Side-chain substitutions in a minibinder against a c-type cytochrome

The target is a c-type cytochrome from a Deltaproteobacteria bacterium: MRRIAALWLAPVLLWGASLALNAGAADADPAKGKQIYEIYCQTCHGPTGDGQGPVGKSLQPPPRDFTAGDFKFGGTNQDIFDVITNGAAVKGGSPLMAPWGAVIPEADRWALVKYIRSLKK

The starting design is a helical minibinder of 69 residues: QEEDEDDEDFAELYKLLVELAPLKRKGKKNEKFSQIVEKVRTKMKKLSKRNGDDKYFKSLKKIFRRILQ

This is the structural model for those sequences.
């Protein structure tokens, strides 16, 4: 006499307000950061971040060597994020490190920061 | 000789893209944006003859696509 299974297996809300998770560097996905780096940064900064990418070799001044961990415009996560967003020229650096804020989404810039910091030897 | 010319062309393409990227906020109808887009297309056409499968060239092409989106 117990032939009726409970039909109440409806999936919980598929569409709800996705909570805006904290999208700062602490929550950033390093694998996403690597993908973004390969698109925008590797050609100049090199696959290892040593500043020896194929374009970077011909630039003056040469690109920053991330493996040294010596960030000229400040080494906090926010400092690195600001250089990616606004470029280096606003801090007296090379205009060839251009502002990427109009092109790279904010969450991807934070993922990029996390990845760049991981290149320090 | 040809490697040196390609390296110079890669650097010029990169410089065009870094000039173009911040102009995205001005829109695709901006005159300077349009002028640089045409320079990028010309340089990419030249480089693609020998560099179509080069991973760095592919990266520069992806940058261009994302600027145009």

All structures and outcomes here are computed rather than measured, with each predicted complex scored at its interface.

The binder meets the target with helices 1 and 3. On helix 1, Tyr14 lies against target Cys44 and Val55 and hydrogen-bonds to the backbone of target Leu96, while binder Lys15, Val18, Ala21, Pro22 and Lys24 follow the target loop from Leu96 to Ala102. On helix 3, Tyr56 covers target Gln42, Thr43 and Pro54. Further along, binder Ser59, Lys62, Ile63, Arg66 and Ile67 face a patch formed by target Glu38, Ile39, Tyr40, Trp100 and Val103.

1. With K55Y/Y56Q, computed binding goes down from the starting design. The new Tyr55 on helix 3 rests against target Gln42, which lysine only grazed, but binder Gln56 keeps just target Pro54, giving up Gln42 and Thr43. Binder Ser59 also loses its hold on target Glu38 and Ile39. Although binder Tyr14 gains target Leu59, a ring at position 55 apparently does not make up for the one removed from 56.

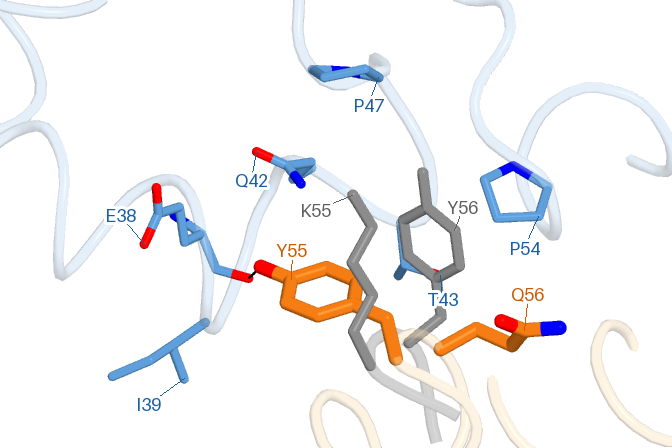
K55Y/Y56Q near target Gln42, Thr43 and Pro54, with old side chains in gray, new ones in orange and target residues in blue. Here and below, any dashes link polar atoms that lie close in one sampled model; the description keeps to bonds found in a majority of the models.

2. R66A leaves computed binding about the same. Arg66 on helix 3 lies along target Tyr40, whereas alanine only brushes target Tyr40 and Val103. The long side chain thus seems to add little, even though it makes a contact. The starting design is retained.

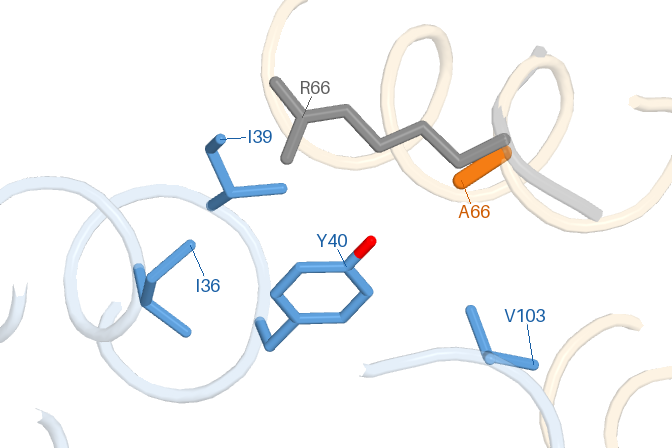
R66A beside target Ile39, Tyr40 and Val103.

3. K15R/P22I/I63E is expected to be a much weaker binder. The variant cannot be placed reliably on the target, so its contacts are unknown. Previously, binder Lys15 met target Leu96, binder Pro22 met target Pro99, and binder Ile63 sat among target Ile39, Tyr40 and Trp100. Burying a carboxylate in that hydrophobic patch is a plausible cost, but the other substitutions may share the blame.

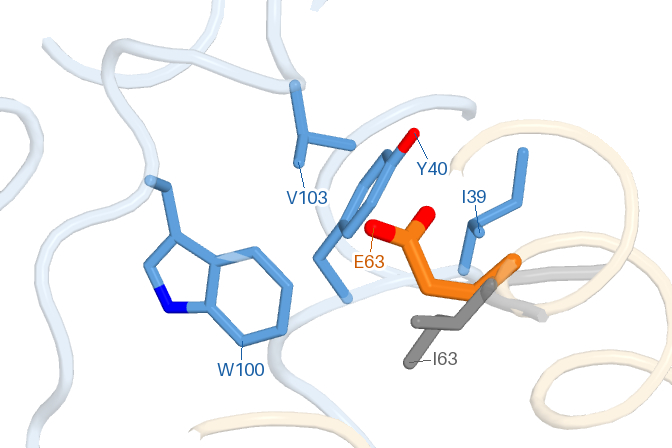
I63E among target Ile39, Tyr40 and Trp100, with the variant superimposed on the earlier design's pose.

4. The predicted effect of A11M/Y56A/L60R is strongly negative, and no dependable binding geometry emerges. Alanine removes the ring that covered target Gln42, Thr43 and Pro54. Arginine puts a charge where binder Leu60 skimmed target Thr43, and methionine adds bulk near target Val55 and Ser58. Lost packing and a poorly accommodated charge could both matter, though the effects cannot be separated.

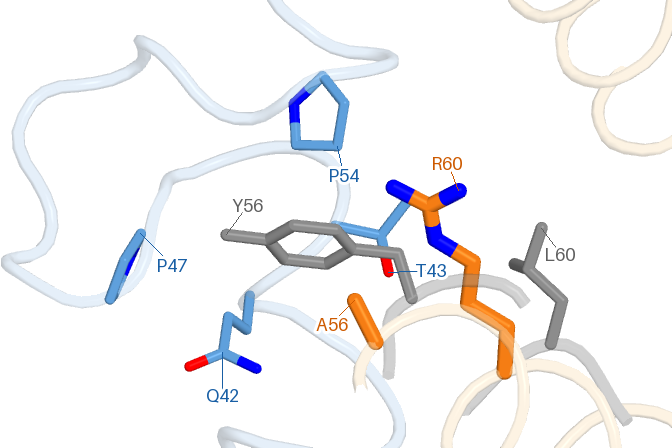
Y56A/L60R near target Gln42, Thr43 and Pro54, with the variant overlaid on the earlier design's pose.

5. P22L/I63K/R66L is inferior by the score, and its placement on the target is uncertain. The substitutions alter binder residues that met target Pro99 and the patch of Ile39, Tyr40 and Trp100. Position 66 has already tolerated alanine, so suspicion falls more on binder Lys63. Variants with either charge at 63 have now lost ground, which suggests, without isolating it, a need for a nonpolar side chain.

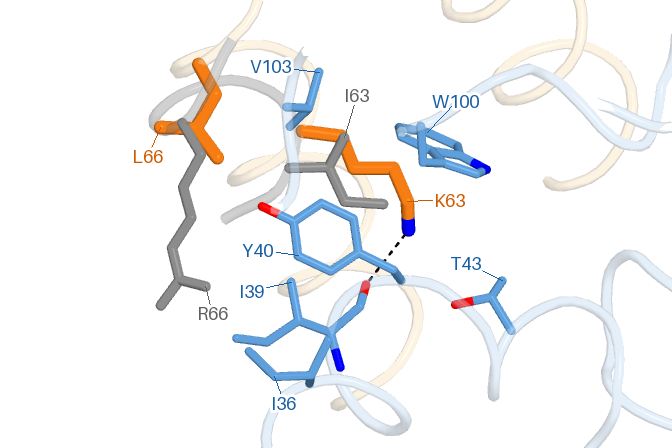
I63K/R66L facing target Ile39, Tyr40, Trp100 and Val103.

6. With D7N/A11L/T42K, computed binding goes up sharply. On helix 1, Ala11 only grazed target Val55 and Ser58, whereas leucine reaches the hydrophobic side chains of target Val55 and Leu59. Binder Asn7 settles against target Pro54, where aspartate made no lasting contact. Binder Phe10 also gains target Pro54, binder Tyr14 rests on target Leu96, and binder Glu3 forms a salt bridge with target Lys57, although binder Pro22 leaves target Pro99. Position 42 on helix 2 stays off the interface. Fuller packing along helix 1 probably explains the gain, and all three substitutions are carried forward in the best design so far.

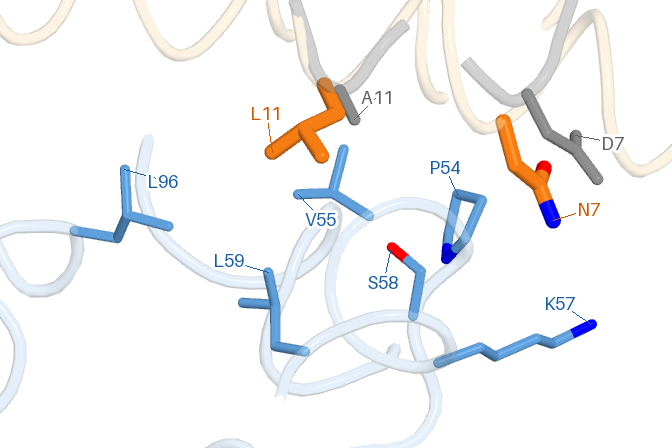
D7N/A11L beside target Pro54, Val55, Lys57 and Leu59.

7. L11N/K55Y is computed to be highly unfavorable against this new design, and the complex cannot be modelled with confidence. Asparagine is close to leucine in size, but offers a polar amide to the hydrocarbon of target Val55 and Leu59. That mismatch is the likelier cause, since binder Lys55 had only glancing contact with target Gln42 and Pro47. K55Y was also present in variant 1, however, and cannot be cleared.

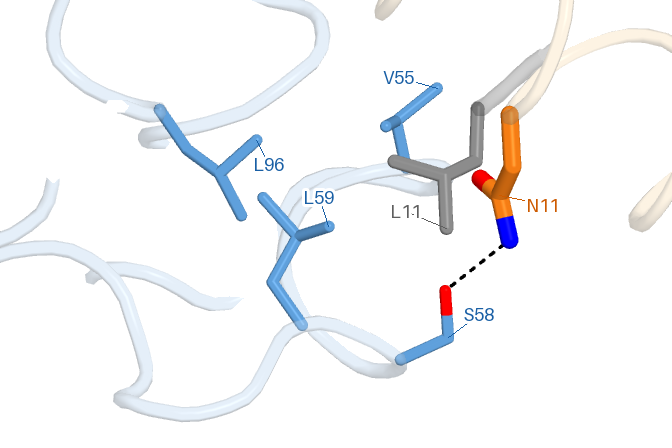
L11N near target Val55, Ser58, Leu59 and Leu96.

8. L17I sends computed binding far down. Binder Leu17 has no persistent target contact, and isoleucine merely brushes target Trp100. Yet binder Leu11 loses target Leu59, and binder Tyr14 loses its contact with target Trp100. Isoleucine branches closer to the backbone and suits a helix less well, so it may disturb how helix 1 sits. Even an isomer at the margin of an interface can be costly.

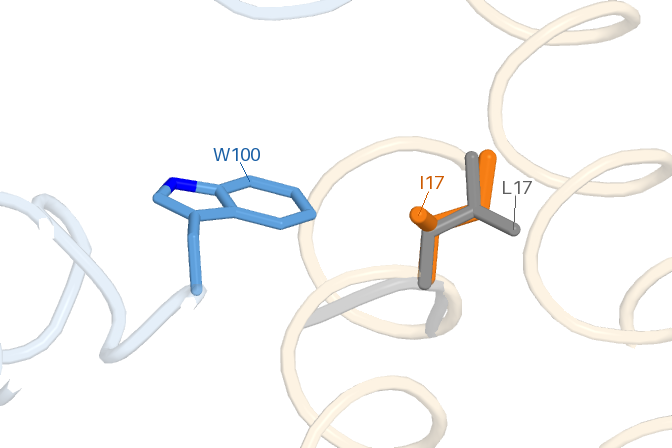
L17I next to target Trp100.

9. Q1S is superior by the score. Neither glutamine nor serine at the binder's N-terminus makes a lasting contact with the target, so the contacts do not explain the gain. Ser1 joins the best design so far.

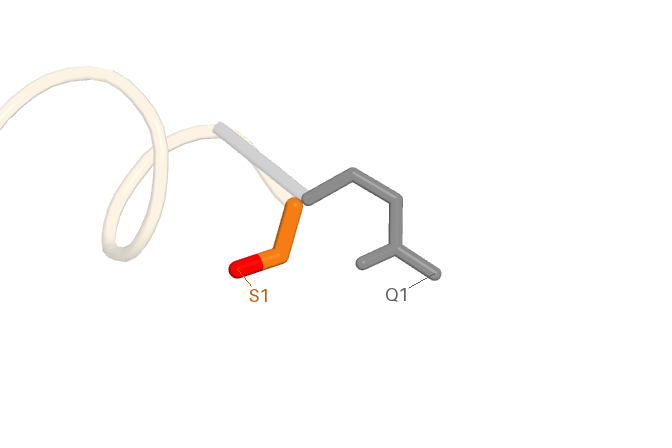
Q1S, with no target residue near enough to be drawn.

10. K55M/Y56E/S59D is expected to be a weaker binder. Helix 3 changes partners: Met55 meets target Pro54, and binder Glu56 lies against target Pro54 and Val55 while pairing with target Lys57, leaving the tyrosine's contacts with target Gln42, Thr43 and Pro47 behind. Binder Asp59 hydrogen-bonds to target Thr43, where serine bonded to target Glu38 and Gln42. Binder Pro22, Leu60 and Arg66 gain contacts, but Glu3 loses its salt bridge, and Asn7 and Phe10 leave target Pro54. The new interactions appear to be worth less than those they displace.

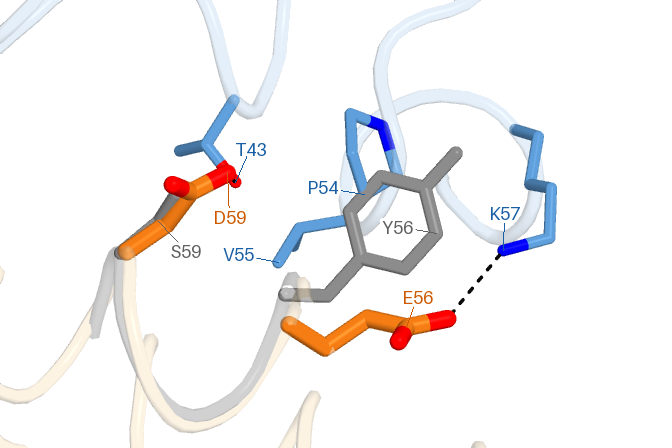
Y56E/S59D near target Thr43, Pro54, Val55 and Lys57, with the old binder superimposed on the new pose.

11. D53K has essentially no predicted effect. The position lies in a binder loop and engages the target with neither side chain, which is consistent with its tolerance of a charge reversal. Binder Asp53 is kept.

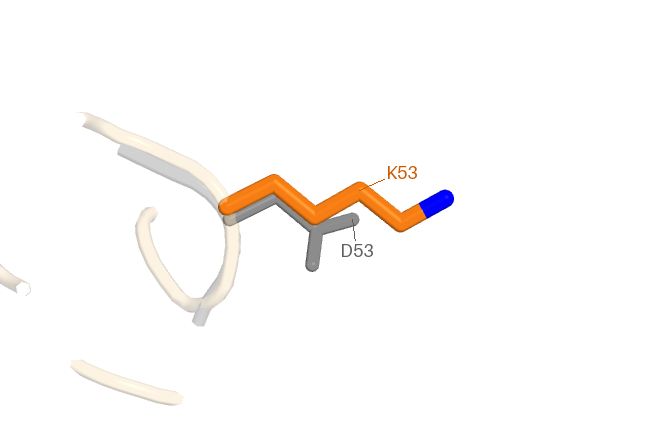
D53K, with no target residue within drawing distance.

12. For Y56S, the predicted effect is large and negative. Tyrosine spans target Gln42, Thr43, Pro47 and Pro54, whereas serine scarcely reaches Thr43 and Pro54. The loss spreads to helix 1, where Asn7 and Phe10 leave target Pro54 and binder Tyr14 leaves target Trp100. This single substitution isolates the importance of position 56. Serine retains a hydroxyl, so the broad ring is probably what counts, in keeping with the variants carrying glutamine, alanine or glutamate here.

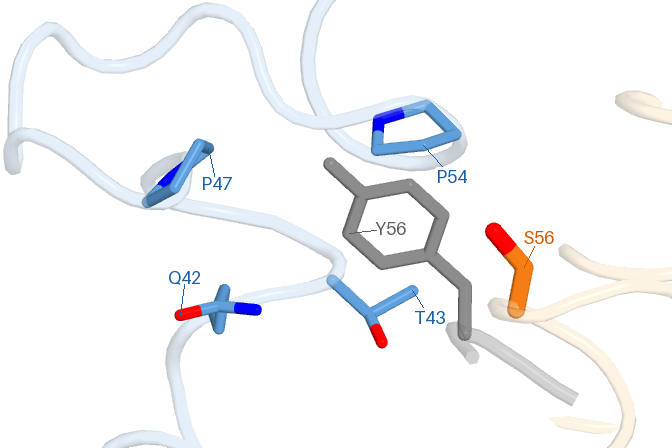
Y56S facing target Gln42, Thr43, Pro47 and Pro54.

13. Y14W/K15I is computed to be unfavorable. Tryptophan keeps the tyrosine's contacts with target Cys44, Val55 and Trp100, and even the hydrogen bond to the backbone of target Leu96, but loses the packing against that leucine. Binder Ile15 reaches it less well than lysine did. Binder Phe10 and Leu11 also come away from target Pro54, Val55 and Leu59. The larger ring may prop the helix away, although the branched isoleucine could contribute too.

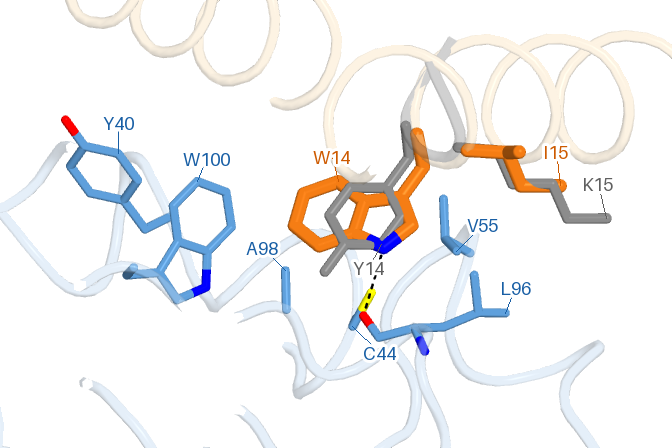
Y14W/K15I among target Cys44, Val55, Leu96 and Trp100.

14. Computed binding goes down steeply with K15W. Tryptophan lies against target Leu96, as lysine did, but the neighboring binder Tyr14 loses both its packing and its backbone hydrogen bond with that residue. The bulky indole seems to keep its own contact at the expense of a more valuable one.

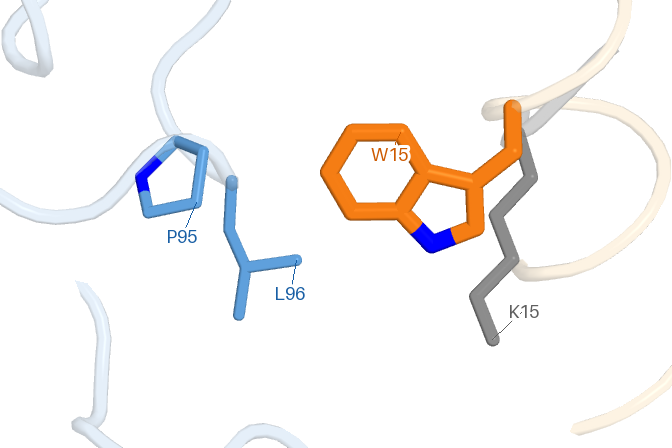
K15W beside target Pro95 and Leu96.

15. Y14E/Y56R/L60H is far inferior by the score, and its position on the target is unresolved. Charged residues replace both the tyrosine set among target Cys44, Val55, Leu96 and Trp100 and the one covering target Gln42, Thr43, Pro47 and Pro54. Histidine replaces a leucine resting on target Thr43. Removing so much nonpolar surface from both helices probably accounts for the result.

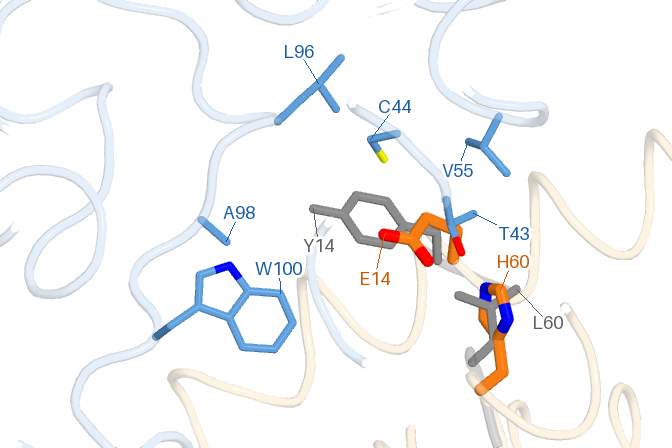
Y14E/L60H near target Thr43, Cys44, Val55, Leu96 and Trp100.

16. F10L/P22R is expected to be a stronger binder. Leucine preserves the phenylalanine's contact with target Pro54. Where proline had no lasting contact, binder Arg22 stretches along target Pro95 and Pro99 and hydrogen-bonds to the Pro95 backbone. Binder Arg25 gains a hydrogen bond to target Asn86, while binder Tyr14 loses target Val55. Longer reach and the removal of a proline from helix 1 may both help, but a contribution from F10L is not excluded. Both substitutions enter the best design so far.

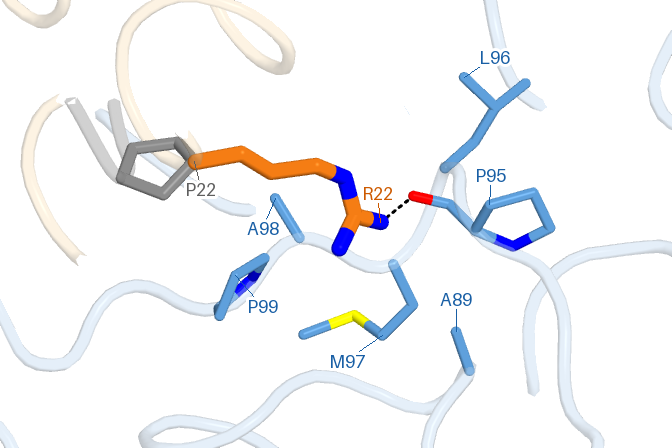
P22R beside target Ala89 and the loop from Pro95 to Pro99.

17. R22L is about level by the score. Leucine rests on target Pro99 but gives up the packing and hydrogen bond with target Pro95, so these appear dispensable. The preceding gain may owe more to contact with Pro99, to removing the binder's proline, or to F10L. Binder Arg22 is retained.

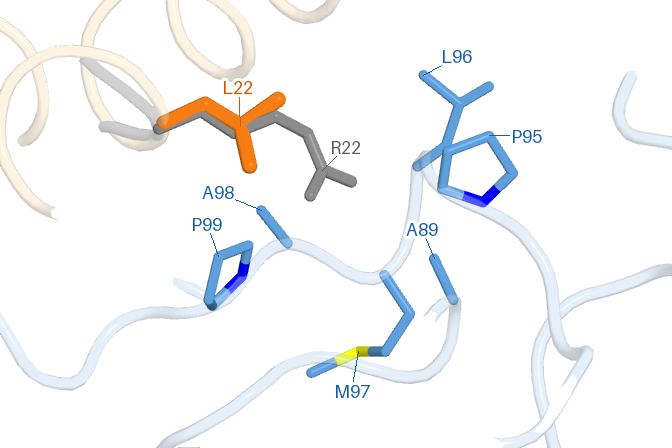
R22L near target Pro95, Ala98 and Pro99.

The best design overall is variant 16, which carries Q1S/D7N/F10L/A11L/P22R/T42K. Its interface is confidently predicted, and its computed binding is far above that of the starting design. Its sequence is: SEEDEDNEDLLELYKLLVELARLKRKGKKNEKFSQIVEKVRKKMKKLSKRNGDDKYFKSLKKIFRRILQ

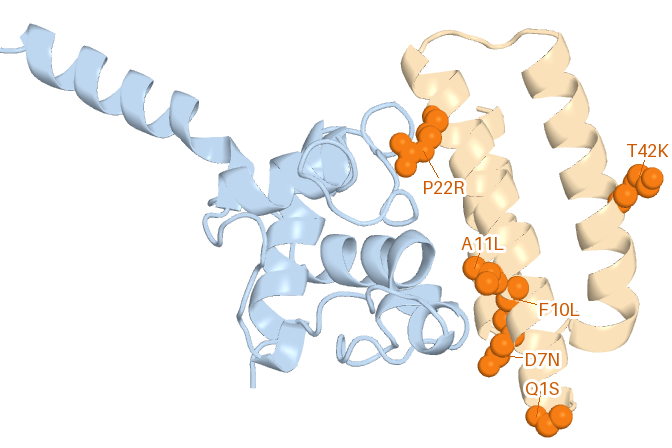
The whole final complex, with the target in pale blue, the binder in pale orange and side chains that differ from the start as orange spheres.

Against this target, the predictions favor a largely nonpolar face anchored by a tyrosine on each contacting helix. Binder Tyr14 should lie against target Cys44 and Leu96 with its backbone hydrogen bond intact, and binder Tyr56 should cover target Gln42, Thr43 and Pro54. Aliphatic side chains appear to suit binder position 11, opposite target Val55, and position 63, among target Ile39, Tyr40 and Trp100, although that evidence comes from combined substitutions. The favored design also places binder Asn7 and Leu10 against target Pro54, while arginine and leucine serve about equally at binder position 22, beside target Pro99.

The predictions disfavor shrinking binder Tyr56, putting tryptophan at position 15, and exchanging Leu17 for isoleucine. Variants with a polar residue at binder position 11, or a charge at 14, 56, 60 or 63, also fare poorly, whereas alanine at 66 and lysine at 53 are tolerated. In general, the predictions favor extending the contacts of helix 1 while leaving both tyrosines seated.